The target is the cobalamin (vitamin B12) biosynthesis protein CbiX from Clostridia.

Target sequence: MKALLIIAHGSRVDDSAGVMERLASKLKGMGRYDLAEVAYVQFQQPGIGEAVARLVERGAKEIVAVPAFLFRGVHVTRDIPGELKVSKDAHPGVKIFLAEPIGYDERICEILAERAAGEVVEIS

Starting nanobody, numbered sequentially: QVQLQESGGGLVQAGGSLRLSCAASGSISNLIGKGWYRQAPGKQRELVAHSNYFGMTYYADSVKGRFTISRDNAKNTVYLQMNSLKPEDTAVYYCNAIRFVGPYTVADYWGQGTQVTVSS

Backbone model:
């Protein structure tokens, strides 16, 4: 069974859980992964360890982790690999892969252009 | 090098409590996570609890609700509070630390282990 793990930073002030859960649900619905979960580096639950454990409990044998980050910052290069290493230790029979973050993509440009052309708030 | 020193193990009756401590010393910059593993005779070492640099925690299902990991950053010490102990918790408990050594690369460090024995 193949699972997708979407990893976000988390937010103390903004509840991004609804956005991340919608993304994970849509990705699962595309039929390329049998399972999908969201995890957070900090500020929100579940953390990476708990999210991996949930996937393994549901039968995941392969997990592809994708950082929902635009850039390769310290979370992508340090914190996420460290947590995934701990998860591999906890579940040695499961294969864990780390994908590239979002980075540049023409589709991101289209989203930004739509937002800029949509409803805006003038800063006083 | 990172040195890890555990303490607090021992013999306890079922239903009792113990608190393990693990002090880290040496080259402790870039430690990004600390945790506790255990190994019972004839079994593989298993993760018990982990706390990352930001305080996010993970617990094995077998100990969830009974064990609590915490840390004192000023003392570079991680603790495992073990309540409602059961005979199946009998094991050698190892402190673990994860050190960032480069992009996408971490190294494990281990203590010597401390015996916890829970009698029925």

All structures and binding effects described here are computed, not measured.

## Mutant 1: positions 58 and 104

Are Tyr58 to Thr and Tyr104 to Thr expected to increase the binder's affinity?

Prediction: No; a large decrease is expected, so the starting design remains the baseline. Tyr58, in CDR2, lies against the target's Gly49, Glu50 and Ala53. Tyr104, in CDR3, nestles among target residues Arg72, Val76, Thr77, Pro81 and Leu98. Threonine probably cannot fill so much space, but the mutant cannot be placed reliably on the target.

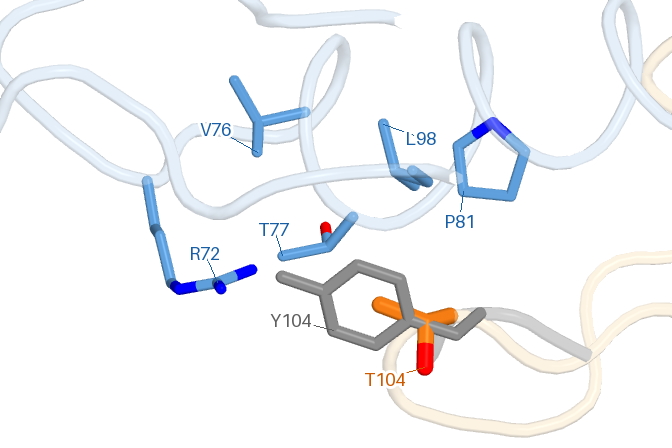
Tyr104 to Thr near Arg72, Thr77 and Pro81, with the old side chain gray, the new one orange and target residues blue. In every panel, a dashed line is a polar contact in that particular model; some don't hold up in repeat predictions, and the text doesn't count them.

## Mutant 2: positions 52 and 103

Would Asn52 to Arg with Pro103 to Asp make a stronger or weaker candidate?

Prediction: Much weaker, it seems, and both are dropped. Asn52, in CDR2, rests against the target's Glu83, while Pro103, in CDR3, grazes its Thr77. Arginine might be too bulky despite its complementary charge, or losing proline might loosen the loop. No dependable binding arrangement emerges to settle this.

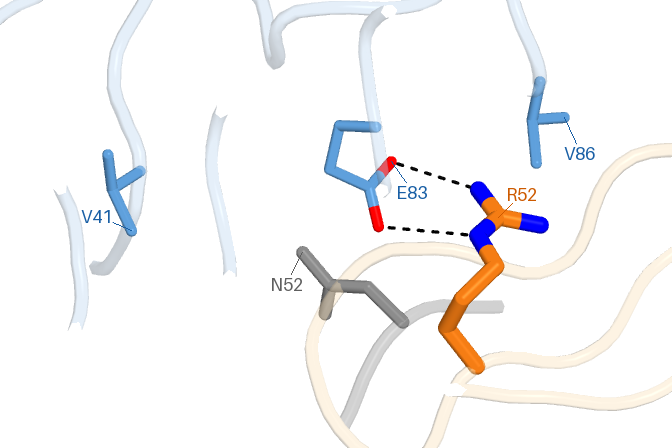
Asn52 to Arg near target Val41, Glu83 and Val86.

## Mutant 3: positions 100 and 108

With Phe100 to Ala and Asp108 to Gln, is predicted binding worse than the baseline's?

Prediction: No, it is better, and this CDR3 pair enters the baseline. Asp108 forms a salt bridge with the target's Lys85 but sits near its negatively charged Asp89. Neutral glutamine still touches Lys85 and hydrogen-bonds to Asp89, plausibly replacing repulsion with attraction. Ala100 keeps phenylalanine's contact with target Arg78. Either edit could supply the gain.

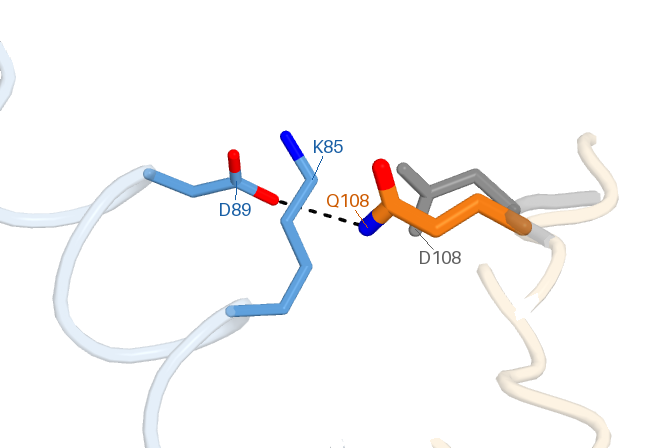
Asp108 to Gln beside target Lys85 and Asp89.

## Mutant 4: positions 54 and 56

Are Phe54 to Trp and Met56 to His expected to increase affinity?

Prediction: No; little change is expected, and neither CDR2 edit stays. Tryptophan retains phenylalanine's contacts with target Val41, Gln42, His75 and Asp79, adding a hydrogen bond to Asp79. Histidine trades methionine's contact with target Gln42 for hydrogen bonds to the backbone of Val41 and Gln44. These bonds may merely repay the cost of displacing water.

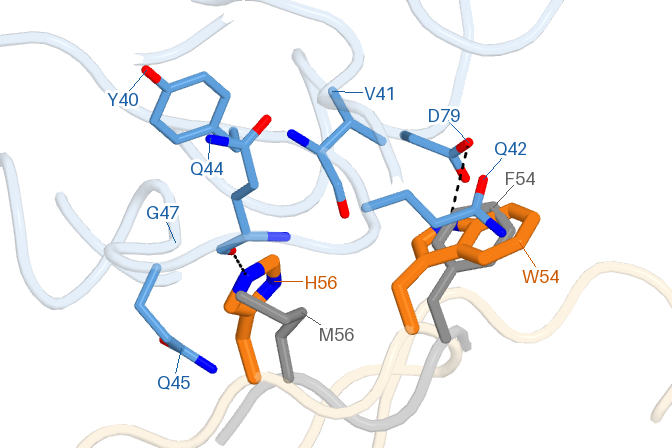
Met56 to His and Phe54 to Trp near target Val41, Gln42, Gln44 and Asp79.

## Mutant 5: positions 58 and 98

Would Tyr58 to Ala with Ile98 to Tyr make a stronger or weaker candidate?

Prediction: Weaker, it seems, so the baseline stands. Ala58 reaches only the target's Gly49. In CDR3, Tyr98 extends isoleucine's contact with target Val86 to Lys85 and Asp89. It hydrogen-bonds to Asp89, but the binder's framework Tyr37 loses its own bond there, suggesting competition for one partner.

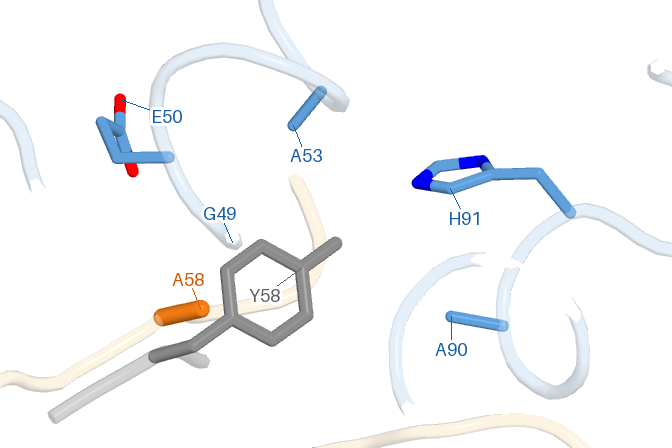
Tyr58 to Ala near target Gly49, Glu50 and Ala53.

## Mutant 6: positions 56 and 108

With Met56 to Arg and Gln108 to Glu, is predicted binding worse than the baseline's?

Prediction: Yes, it is worse, and neither is kept. Arg56 exchanges methionine's contact with target Gln42 for hydrogen bonds to Gln45 and the nearby backbone. Glu108 restores the salt bridge with target Lys85, but again puts negative charge beside Asp89. That repulsion is a plausible cause, though arginine may contribute.

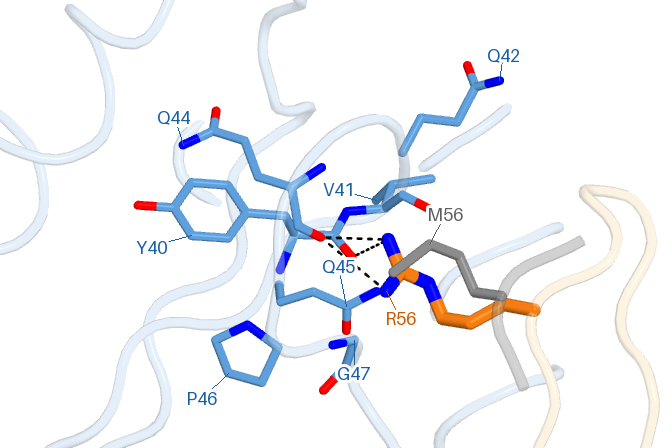
Met56 to Arg beside target Tyr40, Val41, Gln44 and Gln45.

## Mutant 7: positions 103 and 106

Are Pro103 to Glu and Val106 to Ile expected to increase affinity?

Prediction: Yes, an increase is expected, and both CDR3 edits join the baseline. Glu103 sits more firmly against target Thr77 than proline does and forms a salt bridge with Arg72. Position 106 shifts from target Lys85 to Pro81 and Gly82, an uncharged stretch of helix that should suit isoleucine. Their separate contributions are unknown.

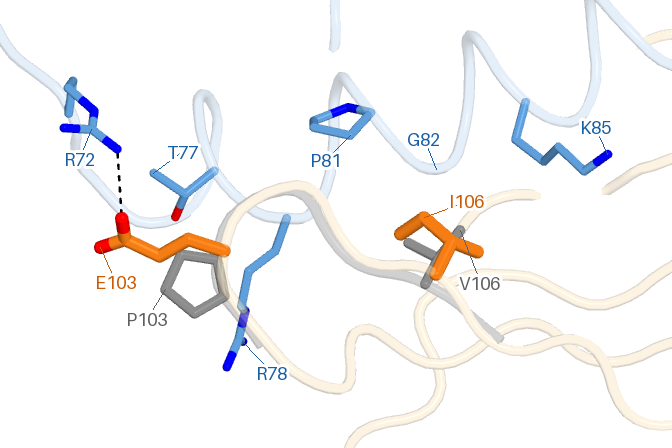
Val106 to Ile and Pro103 to Glu near target Arg72, Thr77, Pro81 and Gly82.

## Mutant 8: position 53

Would Tyr53 to Asn make a stronger or weaker candidate?

Prediction: Stronger, it seems, and this becomes the baseline. Neither side chain at this CDR2 position touches the target consistently, and the binder's Tyr58 loses contact with target Ala53. The contacts do not explain the gain; an effect on loop shape is possible.

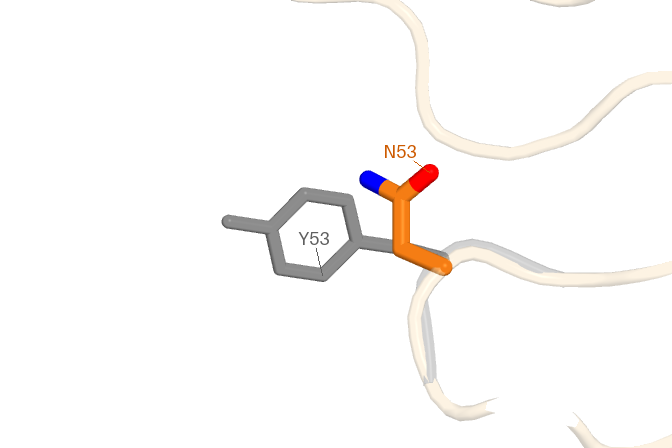
Tyr53 to Asn, with no target residue close enough to draw.

## Mutant 9: positions 58 and 101

With Tyr58 to Val and Val101 to Ile, is predicted binding worse than the baseline's?

Prediction: No, it is about equivalent, and the baseline stays. Tyr58 now touches target Gly49 and Ala90; valine keeps only Gly49. Position 101, in CDR3, has no lasting contact either way. The binder's Asn52 gives up a hydrogen bond to the target's Val41 backbone and replaces binder His50 in bonding to Glu83, perhaps an even exchange.

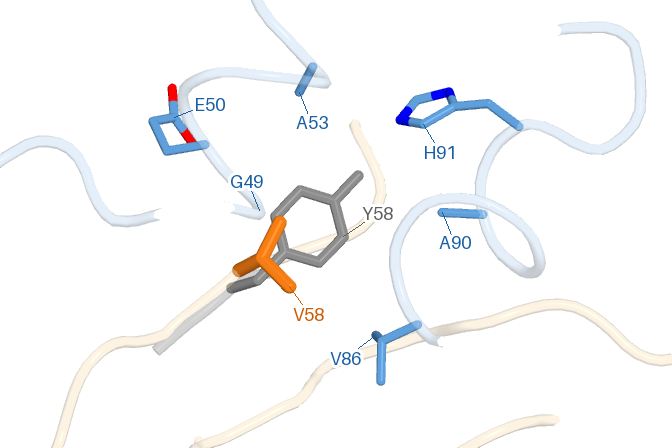
Tyr58 to Val near target Gly49 and Ala90.

## Mutant 10: position 34

Is Lys34 to Met expected to increase affinity?

Prediction: No; essentially no change is expected, so lysine stays. Neither residue at this CDR1 position steadily engages the target, which may be why removing the charge matters little. The binder's Tyr104 also loses a hydrogen bond to target Arg72 without evident cost.

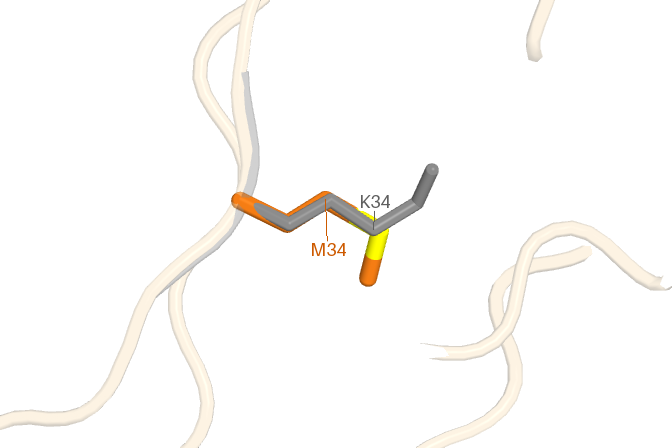
Lys34 to Met, with no target residue within drawing range.

## Mutant 11: positions 54 and 104

Would Phe54 to Arg with Tyr104 to Gly make a stronger or weaker candidate?

Prediction: Much weaker, it seems, and both are discarded. Arg54 gains a salt bridge with target Asp79 but loses Val41. Gly104 only brushes target Pro81, giving up tyrosine's broad packing, its hydrogen bond to Arg72 and its backbone pairing with Thr77. Together with mutant 1, this suggests Tyr104 is an anchor, though neither changes it alone.

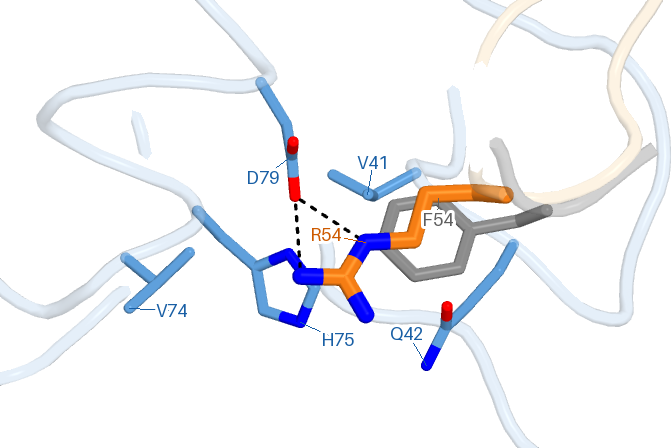
Phe54 to Arg near target Gln42, His75 and Asp79.

## Mutant 12: positions 32 and 52

With Ile32 to Thr and Asn52 to Tyr, is predicted binding worse than the baseline's?

Prediction: Yes, far worse, so neither is adopted. Ile32, in CDR1, skims target Arg78, Asp79 and Gly82; threonine skims only Arg78. Tyr52 still touches target Glu83 but lacks asparagine's bond to the Val41 backbone, and binder His50 loses its bond to Glu83. A large ring may disrupt this polar cluster.

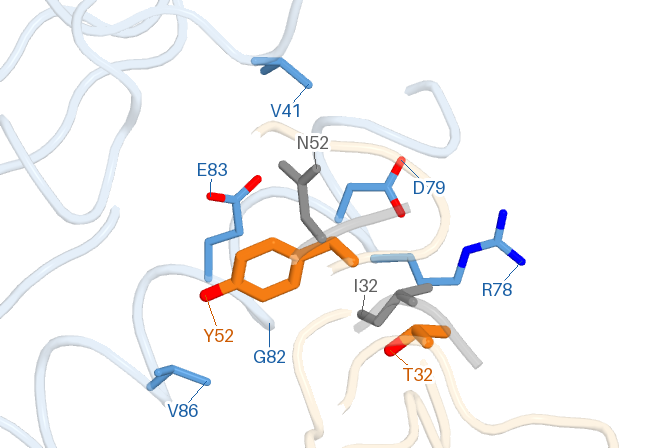
Asn52 to Tyr and Ile32 to Thr near target Val41, Arg78 and Glu83.

## Mutant 13: position 58

Is Tyr58 to Ile expected to increase affinity?

Prediction: No; about the same affinity is expected, and tyrosine stays. Isoleucine keeps target Gly49 and swaps Ala90 for Val86, so a branched hydrophobic side chain apparently suffices. Binder Asn52 again takes over the bond to target Glu83. The salt bridge from framework Lys64 to target Glu50 disappears without a net penalty.

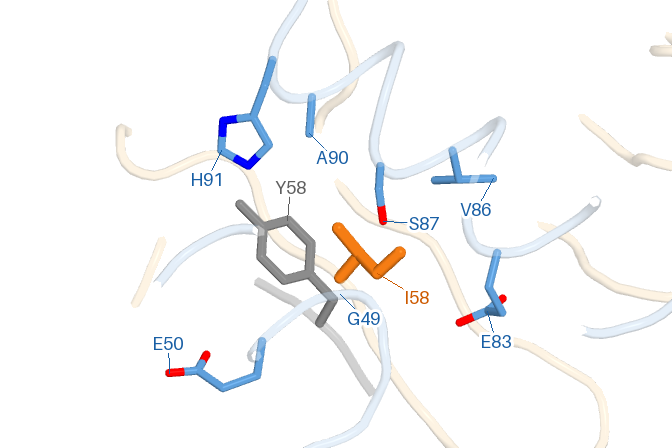
Tyr58 to Ile near target Gly49, Val86 and Ala90.

## Mutant 14: positions 58 and 103

Would Tyr58 to Asp with Glu103 to Tyr make a stronger or weaker candidate?

Prediction: Much weaker, it seems, and the baseline holds. Asp58 keeps target Gly49, loses Ala90 and brings negative charge to a largely nonpolar patch near Glu50. Tyr103 still touches target Thr77 but cannot offer Arg72 an opposite charge. Either change could be costly.

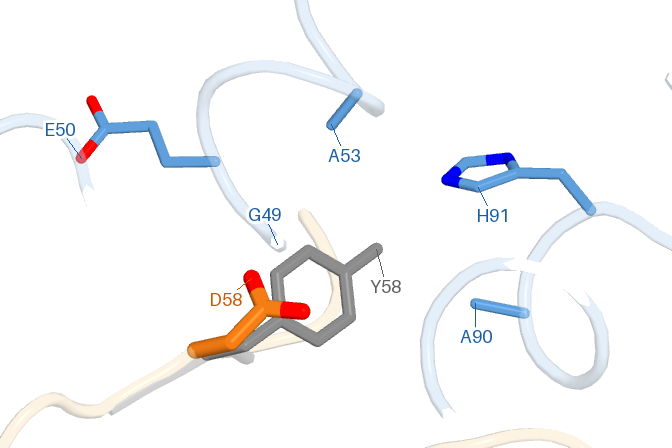
Tyr58 to Asp near target Gly49, Glu50 and Ala90.

## Mutant 15: positions 52 and 58

With Asn52 to Leu and Tyr58 to Phe, is predicted binding worse than the baseline's?

Prediction: Yes, far worse, and neither is carried forward. Phe58 keeps target Ala90 but loses Gly49. Leu52 touches target Glu83, yet its side chain cannot hydrogen-bond to the Val41 backbone or replace the lost bond from binder His50 to Glu83. Since position 58 tolerates isoleucine, leucine at 52 is the likelier cause.

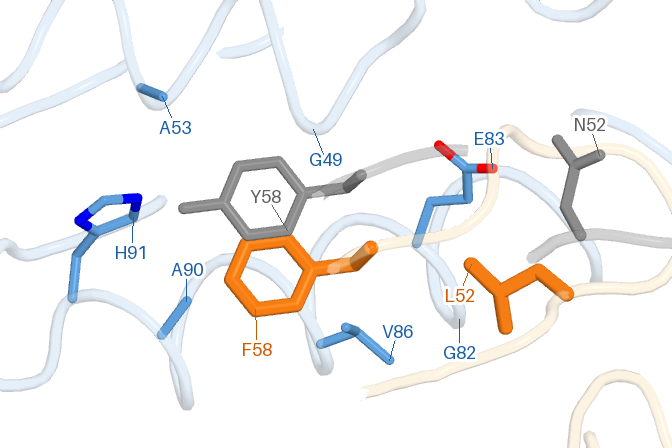
Tyr58 to Phe and Asn52 to Leu near target Gly49, Glu83 and Ala90.

## What the predictions favor

The best design is mutant 8, carrying Tyr53 to Asn, Phe100 to Ala, Pro103 to Glu, Val106 to Ile and Asp108 to Gln. It is predicted to bind far better than the start, with moderate confidence in its interface.

Final sequence: QVQLQESGGGLVQAGGSLRLSCAASGSISNLIGKGWYRQAPGKQRELVAHSNNFGMTYYADSVKGRFTISRDNAKNTVYLQMNSLKPEDTAVYYCNAIRAVGEYTIAQYWGQGTQVTVSS

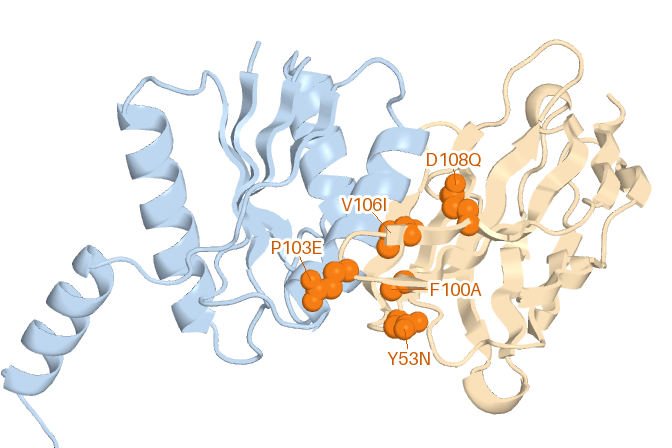
The final complex, with the target pale blue, the binder pale orange and side chains that differ from the start as orange spheres.

The predictions favor a binder that follows the target's helix from His75 to Ala90. In the binder's CDR3, that means a large aromatic at 104, isoleucine at 106 against target Pro81 and Gly82, and a neutral hydrogen-bonding residue at 108 that shares target Asp89 with framework Tyr37. Alanine suffices at 100. Glutamate suits 103, although its salt bridge with target Arg72 does not persist in the final model.

In CDR2, they favor His50 and a compact, polar Asn52 beside target Glu83, asparagine at 53, an aromatic at 54, and tyrosine or a branched hydrophobic residue at 58. They argue against shrinking Tyr104, putting bulky or nonpolar residues at 52, and placing negative charge near target Asp89 or Glu50, though these warnings all rest on paired edits. Extra hydrogen bonds from positions 54 and 56 bring no predicted gain in the combinations tried.